The starting design is a nanobody (VHH) modelled against a largely helical surface of a nucleotidyltransferase family protein from Pseudovibrio.

Target sequence: MKRATEEQLVEFLRELVVANPVLTELLATAERLELPDAWIVSGAIYQNVWNALLGYPQGYGIKDYDLIYFDGSDLSWEAEDAVIRRVEAATQAMNIPVEVRNQARVHLWFPERFGTCYPRLSSATQSLEFYASKTHAVAVARTPETGQIKVHAPFGLRAVFEMELVPNYRIDNKATHLEKSARLKRLWPPVKIVDW

Starting nanobody: QWQLVESGGGLVQAGGSLRLSCTASGFTVRENIMGWYRQTAGNEREWVAFISRSGVTIYADSVKGRFTISRDNAKNTVYLQMNSLKPEDTAVYYCAAIKRYTGEYSWGQGTPVTVSS

Predicted structure:
Amino acid sequence: MKRATEEQLVEFLRELVVANPVLTELLATAERLELPDAWIVSGAIYQNVWNALLGYPQGYGIKDYDLIYFDGSDLSWEAEDAVIRRVEAATQAMNIPVEVRNQARVHLWFPERFGTCYPRLSSATQSLEFYASKTHAVAVARTPETGQIKVHAPFGLRAVFEMELVPNYRIDNKATHLEKSARLKRLWPPVKIVDW
Amino acid sequence: QWQLVESGGGLVQAGGSLRLSCTASGFTVRENIMGWYRQTAGNEREWVAFISRSGVTIYADSVKGRFTISRDNAKNTVYLQMNSLKPEDTAVYYCAAIKRYTGEYSWGQGTPVTVSS
Repeated sequence: MKRATEEQLVEFLRELVVANPVLTELLATAERLELPDAWIVSGAIYQNVWNALLGYPQGYGIKDYDLIYFDGSDLSWEAEDAVIRRVEAATQAMNIPVEVRNQARVHLWFPERFGTCYPRLSSATQSLEFYASKTHAVAVARTPETGQIKVHAPFGLRAVFEMELVPNYRIDNKATHLEKSARLKRLWPPVKIVDW
Repeated sequence: QWQLVESGGGLVQAGGSLRLSCTASGFTVRENIMGWYRQTAGNEREWVAFISRSGVTIYADSVKGRFTISRDNAKNTVYLQMNSLKPEDTAVYYCAAIKRYTGEYSWGQGTPVTVSS
């Protein structure tokens, strides 16, 4: 009995997403709003897996639903704000906090916010390569033509399913990794923290 | 109503084998994610194995290579074959279904397994 392959983990993740009505409704909303290159990412995805692995209730511990998209046609804050407002209106009945960000404009505000440069991206999912944790870098979307769940995970899904919080060593993120690890360990005690 | 009934638990010596069965009624095992969990006294329930609707299986690190989850769709039954048992495997074992589209769990009542040294 060998370890599950990455393809097997991707297939299992798709099935866990389909079983989650909040995630499926949010994906349908992004499609209905025609958001370009839209994905649900990070906490809502890997924490949904952890809840299933531990038998915890749907939504346990999930504070934010991060929805990213990529629209390079208008990088103004006003254009992004309009999309945020459209998503808020469309998800009002779901009663969840949805965070929405245009990945085409992150390089414009990231240096002021965090004091370091951020590359100009070419797609929404390229951003996952720069996440502070490899474990957090997971994304799902719905393919409009087939309705099938697409998965993007540049560092793979193994850490997610083995419940390991692995830092992304490409960037100087030790302080961020330590802070986030404490909360995640408290809410999901079996999580294994890989030191920076 | 969705019901899951486990059987096959008992007392076994270390190094031995047991096969747990979980028969479903009110739904079909093929259409749902099915899994096994276990719980020791004073501890939280932990997952052991899952089988997806497409038949993909995944296992907790502690049981990889020793346990096998499988299903028989004709009998509407899920199995857990447990080999090379260790005293640390002593627990109450629960069958579970994750309902498609709602994500709600349906749980069995559990079957105790005791592995003696």

Numbering is sequential along each chain, not by an antibody scheme. The binder's I33, F50 and I58 gather around target F12, while its CDR2 backbone hydrogen-bonds to target E15. CDR3 reaches target A19, and framework residues lie along target A52 to Y56. All structures and binding effects here are computed, and only experiments could confirm them.

Each variant mutates the best binder so far, called the template.

## Variant 1: I58F

Q: Binder I58, in CDR2, rests against target F12 and F161. What does I58F do?

A: The variant is predicted to bind worse and is dropped. The ring keeps both partners and adds target L9, but may be too bulky to sit comfortably among them.

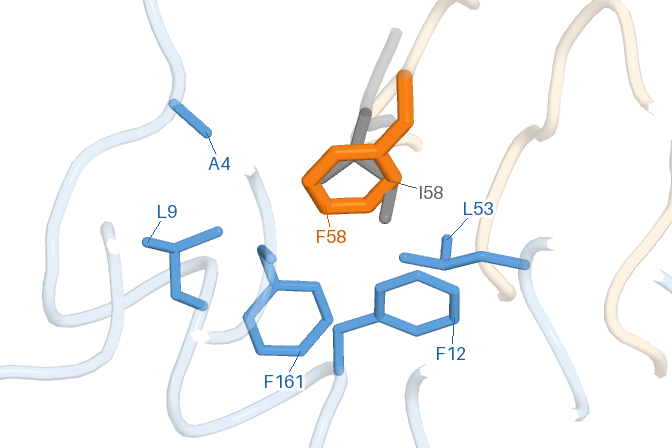
I58F near target L9, F12 and F161, with the old side chain gray, the new one orange and target residues blue. Throughout, dashed lines are the polar contacts of just the one model drawn; the text goes by what most predictions agree on, which may be fewer bonds.

## Variant 2: K99D

Q: In CDR3, K99 only grazes target A19. Does reversing its charge with K99D matter?

A: Yes, it is predicted to bind better, and K99D enters the template. Aspartate touches target A19 just as lightly, so direct contacts do not explain the gain.

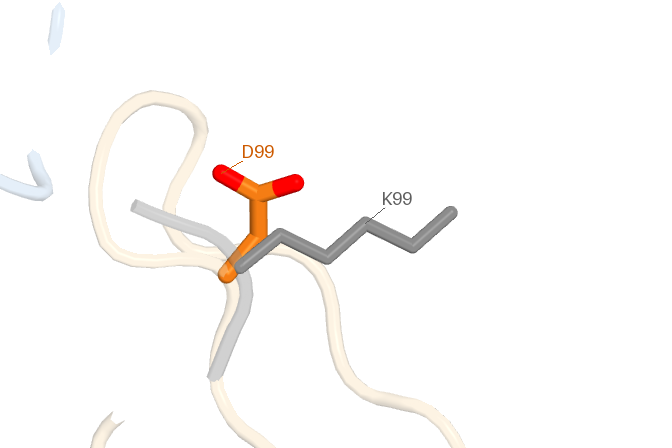
K99D, with no target residue close enough to draw.

## Variant 3: D99G

Q: What happens when D99G removes that side chain, which scarcely reaches target A19?

A: This design is predicted to bind worse, so D99 stays. Glycine remains marginal to the interface, while binder I33 gains contact with target L16 and binder G103 a hydrogen bond to target Q58. Added flexibility in CDR3 may outweigh these gains.

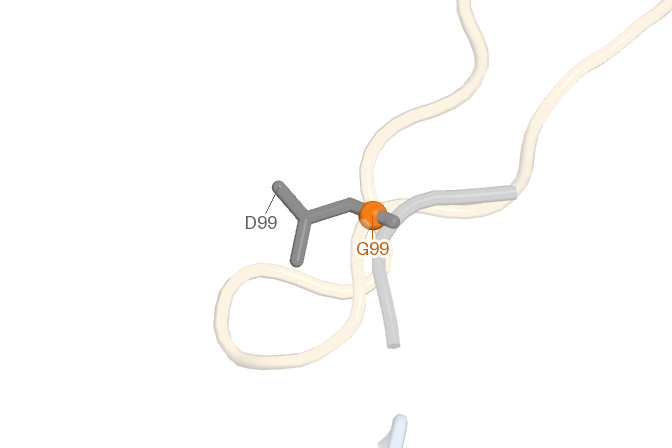
D99G, with no target residue within drawing range.

## Variant 4: R53T

Q: Binder R53, in CDR2, leans on target E15 and hydrogen-bonds to it through the backbone. How does R53T fare?

A: It is predicted to bind about as well, and the template is unchanged. Threonine preserves both interactions and adds its own hydrogen bond to target E15, suggesting that arginine's charge is dispensable here.

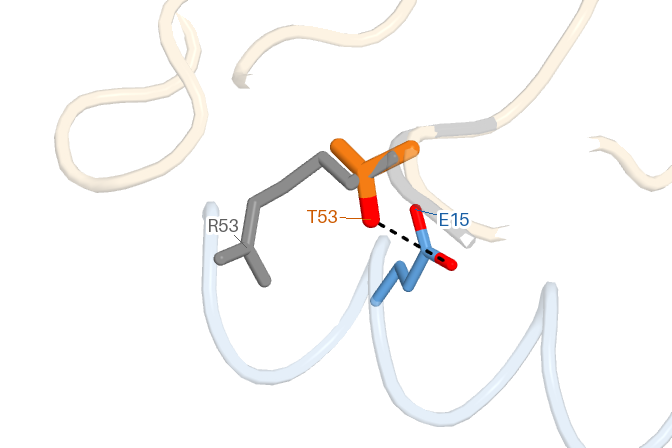
R53T beside target E15.

## Variant 5: T57L

Q: T57 in CDR2 brushes target A4. What comes of the more hydrophobic T57L?

A: With leucine, the nanobody is predicted to bind better and becomes the template. The contact stays faint. Elsewhere, binder Y37 gains a hydrogen bond to the backbone of target L53, and binder F50 leaves target A52, so the benefit may be indirect.

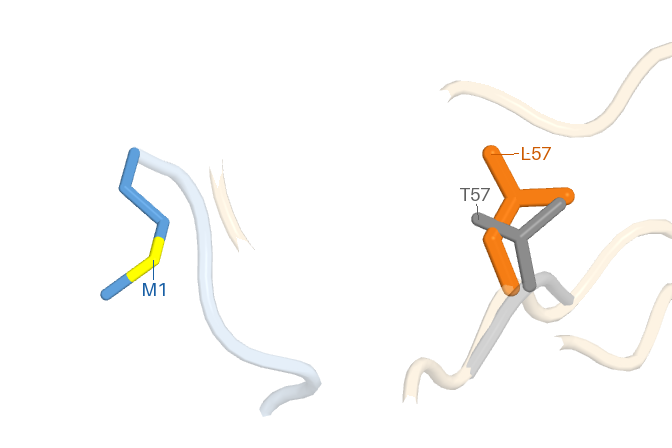
T57L near target M1.

## Variant 6: S52I/D99Y/Y105F

Q: Binder S52, in CDR2, touches target F12 and hydrogen-bonds to target E15. In CDR3, D99 grazes target A19, while Y105 lies against target A52 and G55 and bonds to the target backbone at N51 and A52. What if all three become more hydrophobic?

A: Predicted binding is essentially unchanged, and the template stays. Binder I52 contacts target E11, F12 and E15, Y99 remains peripheral, and F105 keeps the ring's packing. Hydrogen bonds from binder positions 52, 53 and 105 disappear, perhaps offset by the added packing.

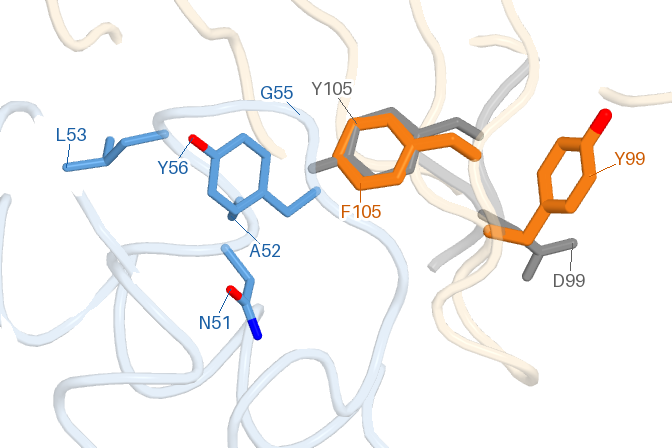
Y105F and D99Y, with target N51, A52 and G55.

## Variant 7: Y101G

Q: The CDR3 residue Y101 skims target V18 through P21. What is the effect of Y101G?

A: The variant is predicted to bind far worse and is set aside. Glycine retains only a slight touch on target P21. Such light contacts hardly account for the loss; tyrosine may also support a loop shape that glycine loosens.

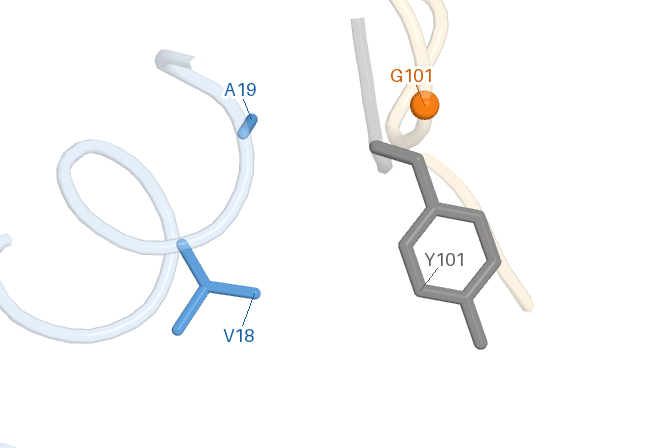
Y101G beside target V18 and A19.

## Variant 8: I33L/S52T/G103V

Q: Binder I33 (CDR1) and S52 both meet target F12 and E15, and G103 (CDR3) shares a backbone hydrogen bond with target A19. How does I33L/S52T/G103V compare?

A: It is predicted to bind far worse and is rejected, with no reliable pose to inspect. Valine might obstruct the close backbone approach, but no single mutation can be blamed.

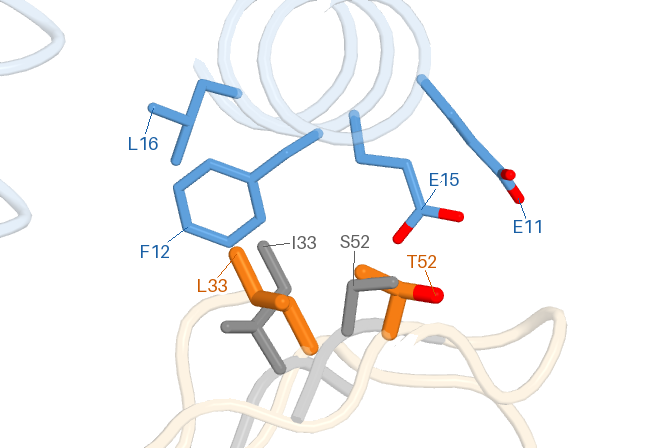
I33L and S52T among target E11, F12, E15 and L16.

## Variant 9: S52A/D99R/Y105R

Q: Binder S52 bonds to target E15, D99 sits near target A19, and Y105 bonds to the target backbone at N51 and A52. What follows from S52A/D99R/Y105R?

A: The design is predicted to bind about equally well and is not carried forward. Alanine fits against target F12 and E15, and binder R99 hardly touches the target. Binder R105 gives up tyrosine's contacts but bonds to the backbone of target Y56, which may compensate.

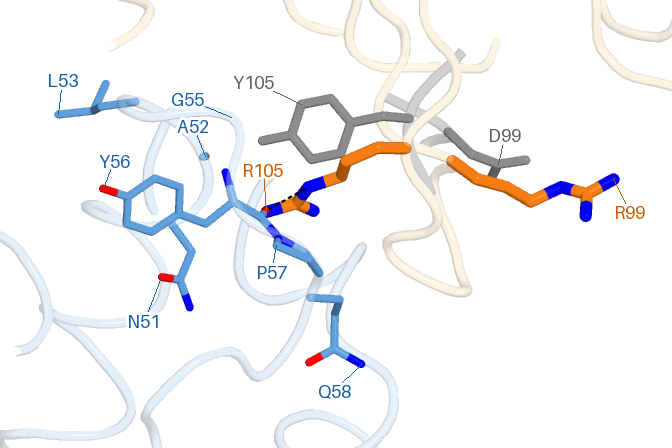
Y105R and D99R, with target N51, A52, G55 and Y56.

## Variant 10: F50R

Q: In CDR2, F50 nestles against target F12 and L53. What does F50R change?

A: Arginine leaves the nanobody predicted to bind far worse, without a dependable pose, so F50 stays. The likely cost is burying a charge where a ring covers hydrophobic side chains.

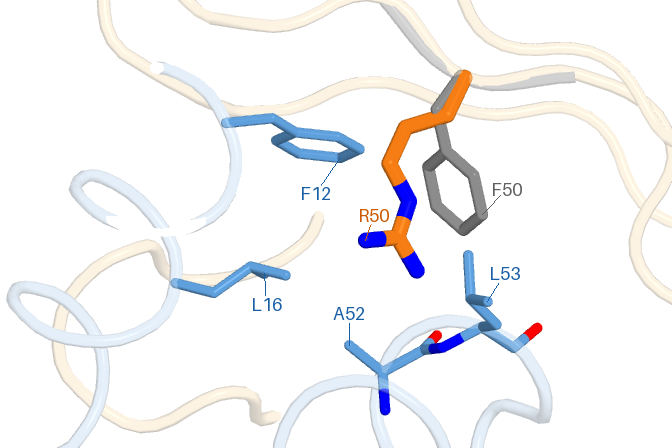
F50R overlaid on the template's pose, with target F12, L16, A52 and L53.

## Variant 11: I33Y/V56R/Y105D

Q: Binder I33 contacts target F12 and E15, V56 in CDR2 contacts target Q8 and E11, and Y105 covers target A52 and G55. Where does I33Y/V56R/Y105D rank?

A: Well below the template: it is predicted to bind far worse and is discarded. Its placement is uncertain. Added bulk at the target helix and loss of the ring at binder 105 could each contribute.

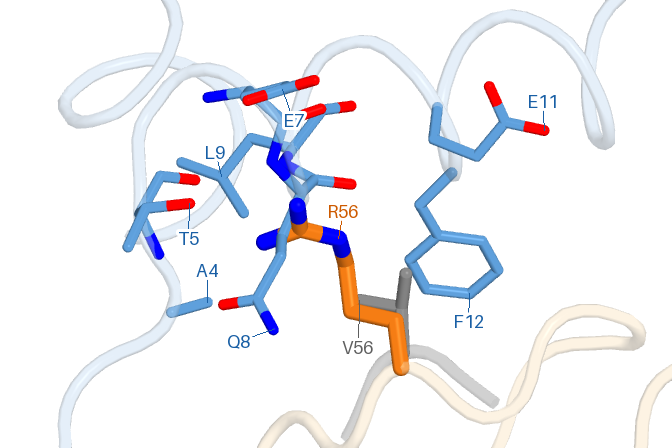
V56R overlaid on the template's pose, near target Q8, E11 and F12.

## Variant 12: S54K

Q: Binder S54, in CDR2, hydrogen-bonds to target E15 through both backbone and side chain. How does S54K perform?

A: It is predicted to bind worse, so serine remains. Lysine forms a salt bridge with target E11 and keeps the backbone bond, but loses the side-chain bond to target E15. The salt bridge apparently does not repay that loss.

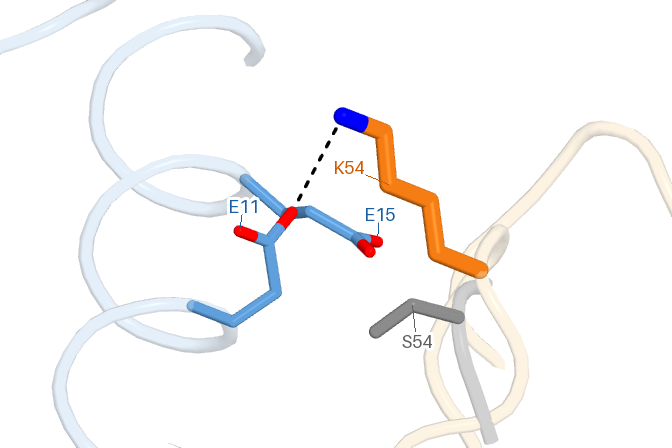
S54K with target E11 and E15.

## Variant 13: I33Y/L57F/Y105W

Q: Binder I33 sits on target F12 and E15, L57 grazes target A4, and Y105 engages target N51, A52 and G55. What do larger, aromatic replacements do?

A: The combination is predicted to bind worse and is not kept. Binder Y33 meets target F12 and L16, F57 brushes target Q8, and W105 keeps the packing while bonding to the backbone of target Y56. The pose shifts and binder F50 loses target L53, possibly to accommodate the bulk.

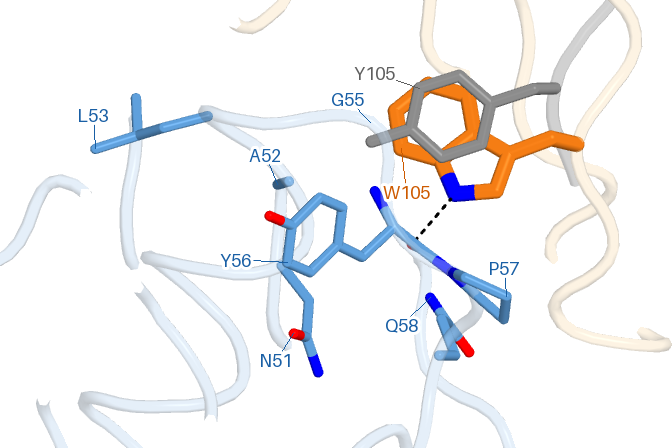
Y105W beside target A52, G55 and Y56.

## Variant 14: I58F

Q: Binder I58 still touches target F12 and F161. How does I58F behave in a template carrying D99 and L57?

A: Here it is predicted to bind far worse, and isoleucine stays. The ring additionally reaches target A4 and L9, while binder Y37 loses its bond to target L53. Again, the extra contacts may reflect crowding.

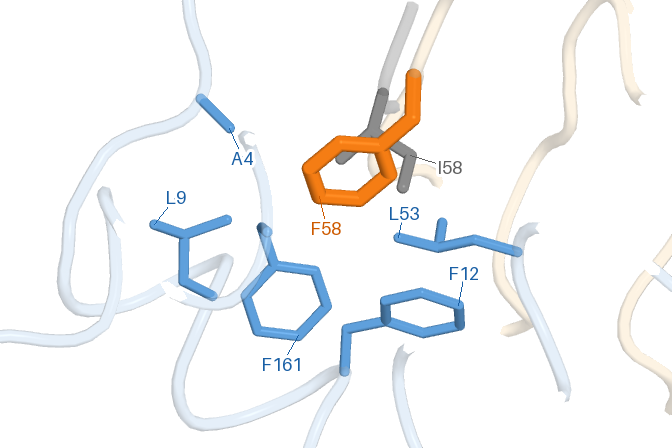
I58F among target A4, L9, F12 and F161.

## Variant 15: R53I/I98N/Y105D

Q: Binder R53 holds target E15, I98 in CDR3 lightly touches target A52, and Y105 rests on target A52 and G55. What results from R53I/I98N/Y105D?

A: This variant is predicted to bind far worse, yields no trustworthy pose and is dropped. Aspartate cannot donate hydrogen bonds to backbone carbonyls as tyrosine can, which may matter, although Y105D is never tested alone.

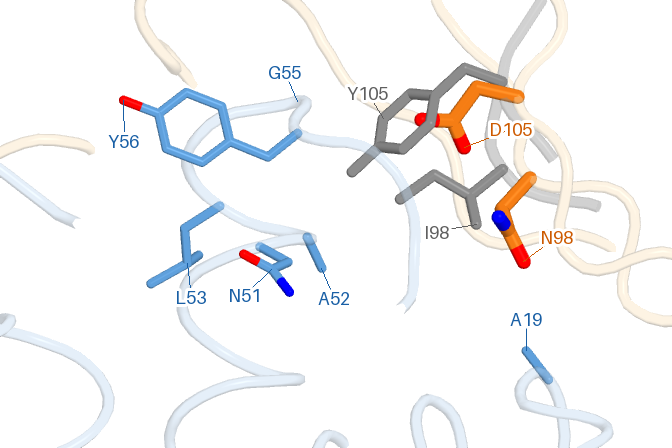
Y105D and I98N overlaid on the template's pose, near target A19, N51, A52 and G55.

## Variant 16: T28L/S52G/Y105R

Q: T28 in CDR1 makes no lasting target contact. Binder S52 meets target F12 and E15, and Y105 bonds to the target backbone at N51 and A52. What does T28L/S52G/Y105R do?

A: It is predicted to bind better and becomes the template. Binder L28 still lacks a steady partner, G52 just reaches target E15, and R105 bonds to the target backbone at N51 and Y56. Binder S54 gains a bond to target E11, and binder V56 reaches target F12. Glycine may let CDR2 settle closer, but the three contributions cannot be separated.

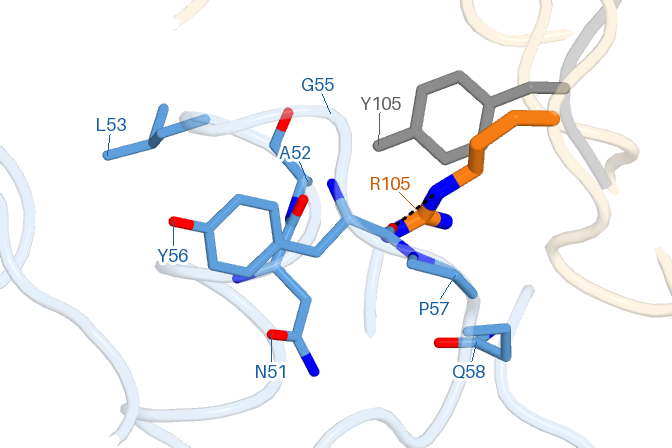
Y105R with target N51, G55 and Y56.

## The resulting design

The best design overall carries T28L/S52G/T57L/K99D/Y105R. It is predicted to bind far better than the start, with a confidently modelled interface.

Final sequence: QWQLVESGGGLVQAGGSLRLSCTASGFLVRENIMGWYRQTAGNEREWVAFIGRSGVLIYADSVKGRFTISRDNAKNTVYLQMNSLKPEDTAVYYCAAIDRYTGERSWGQGTPVTVSS

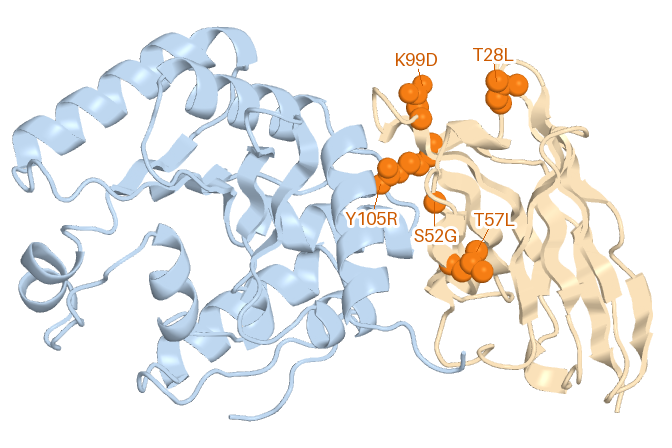
The final complex, with the target pale blue, the binder pale orange and side chains that differ from the start as orange spheres.

## What this target wants

The predictions favor a closely fitted hydrophobic cluster around target F12, supplied by binder I33, F50, V56 and I58. Beside it, target E11 and E15 take hydrogen bonds from binder S54, supported by the CDR2 backbone. Binder position 53 accepts arginine or threonine, and 52 accepts glycine, alanine or isoleucine in the combinations tried.

In CDR3, the predictions favor keeping Y101 and the backbone bond from G103 to target A19. Binder 105 faces target backbone and suits a long hydrogen-bond donor such as arginine or tyrosine, though phenylalanine is tolerated in one combination. Framework Y37, E44, W47 and W107 complete this side. At the margins, binder L57 and D99 each improve predicted binding despite little contact.

The predictions argue against phenylalanine at binder 58, arginine at 50, lysine at 54 and glycine at 99 or 101. G103V, V56R and Y105D are among the suspects tested only in combination. An extra contact or salt bridge is not enough by itself to improve predicted binding.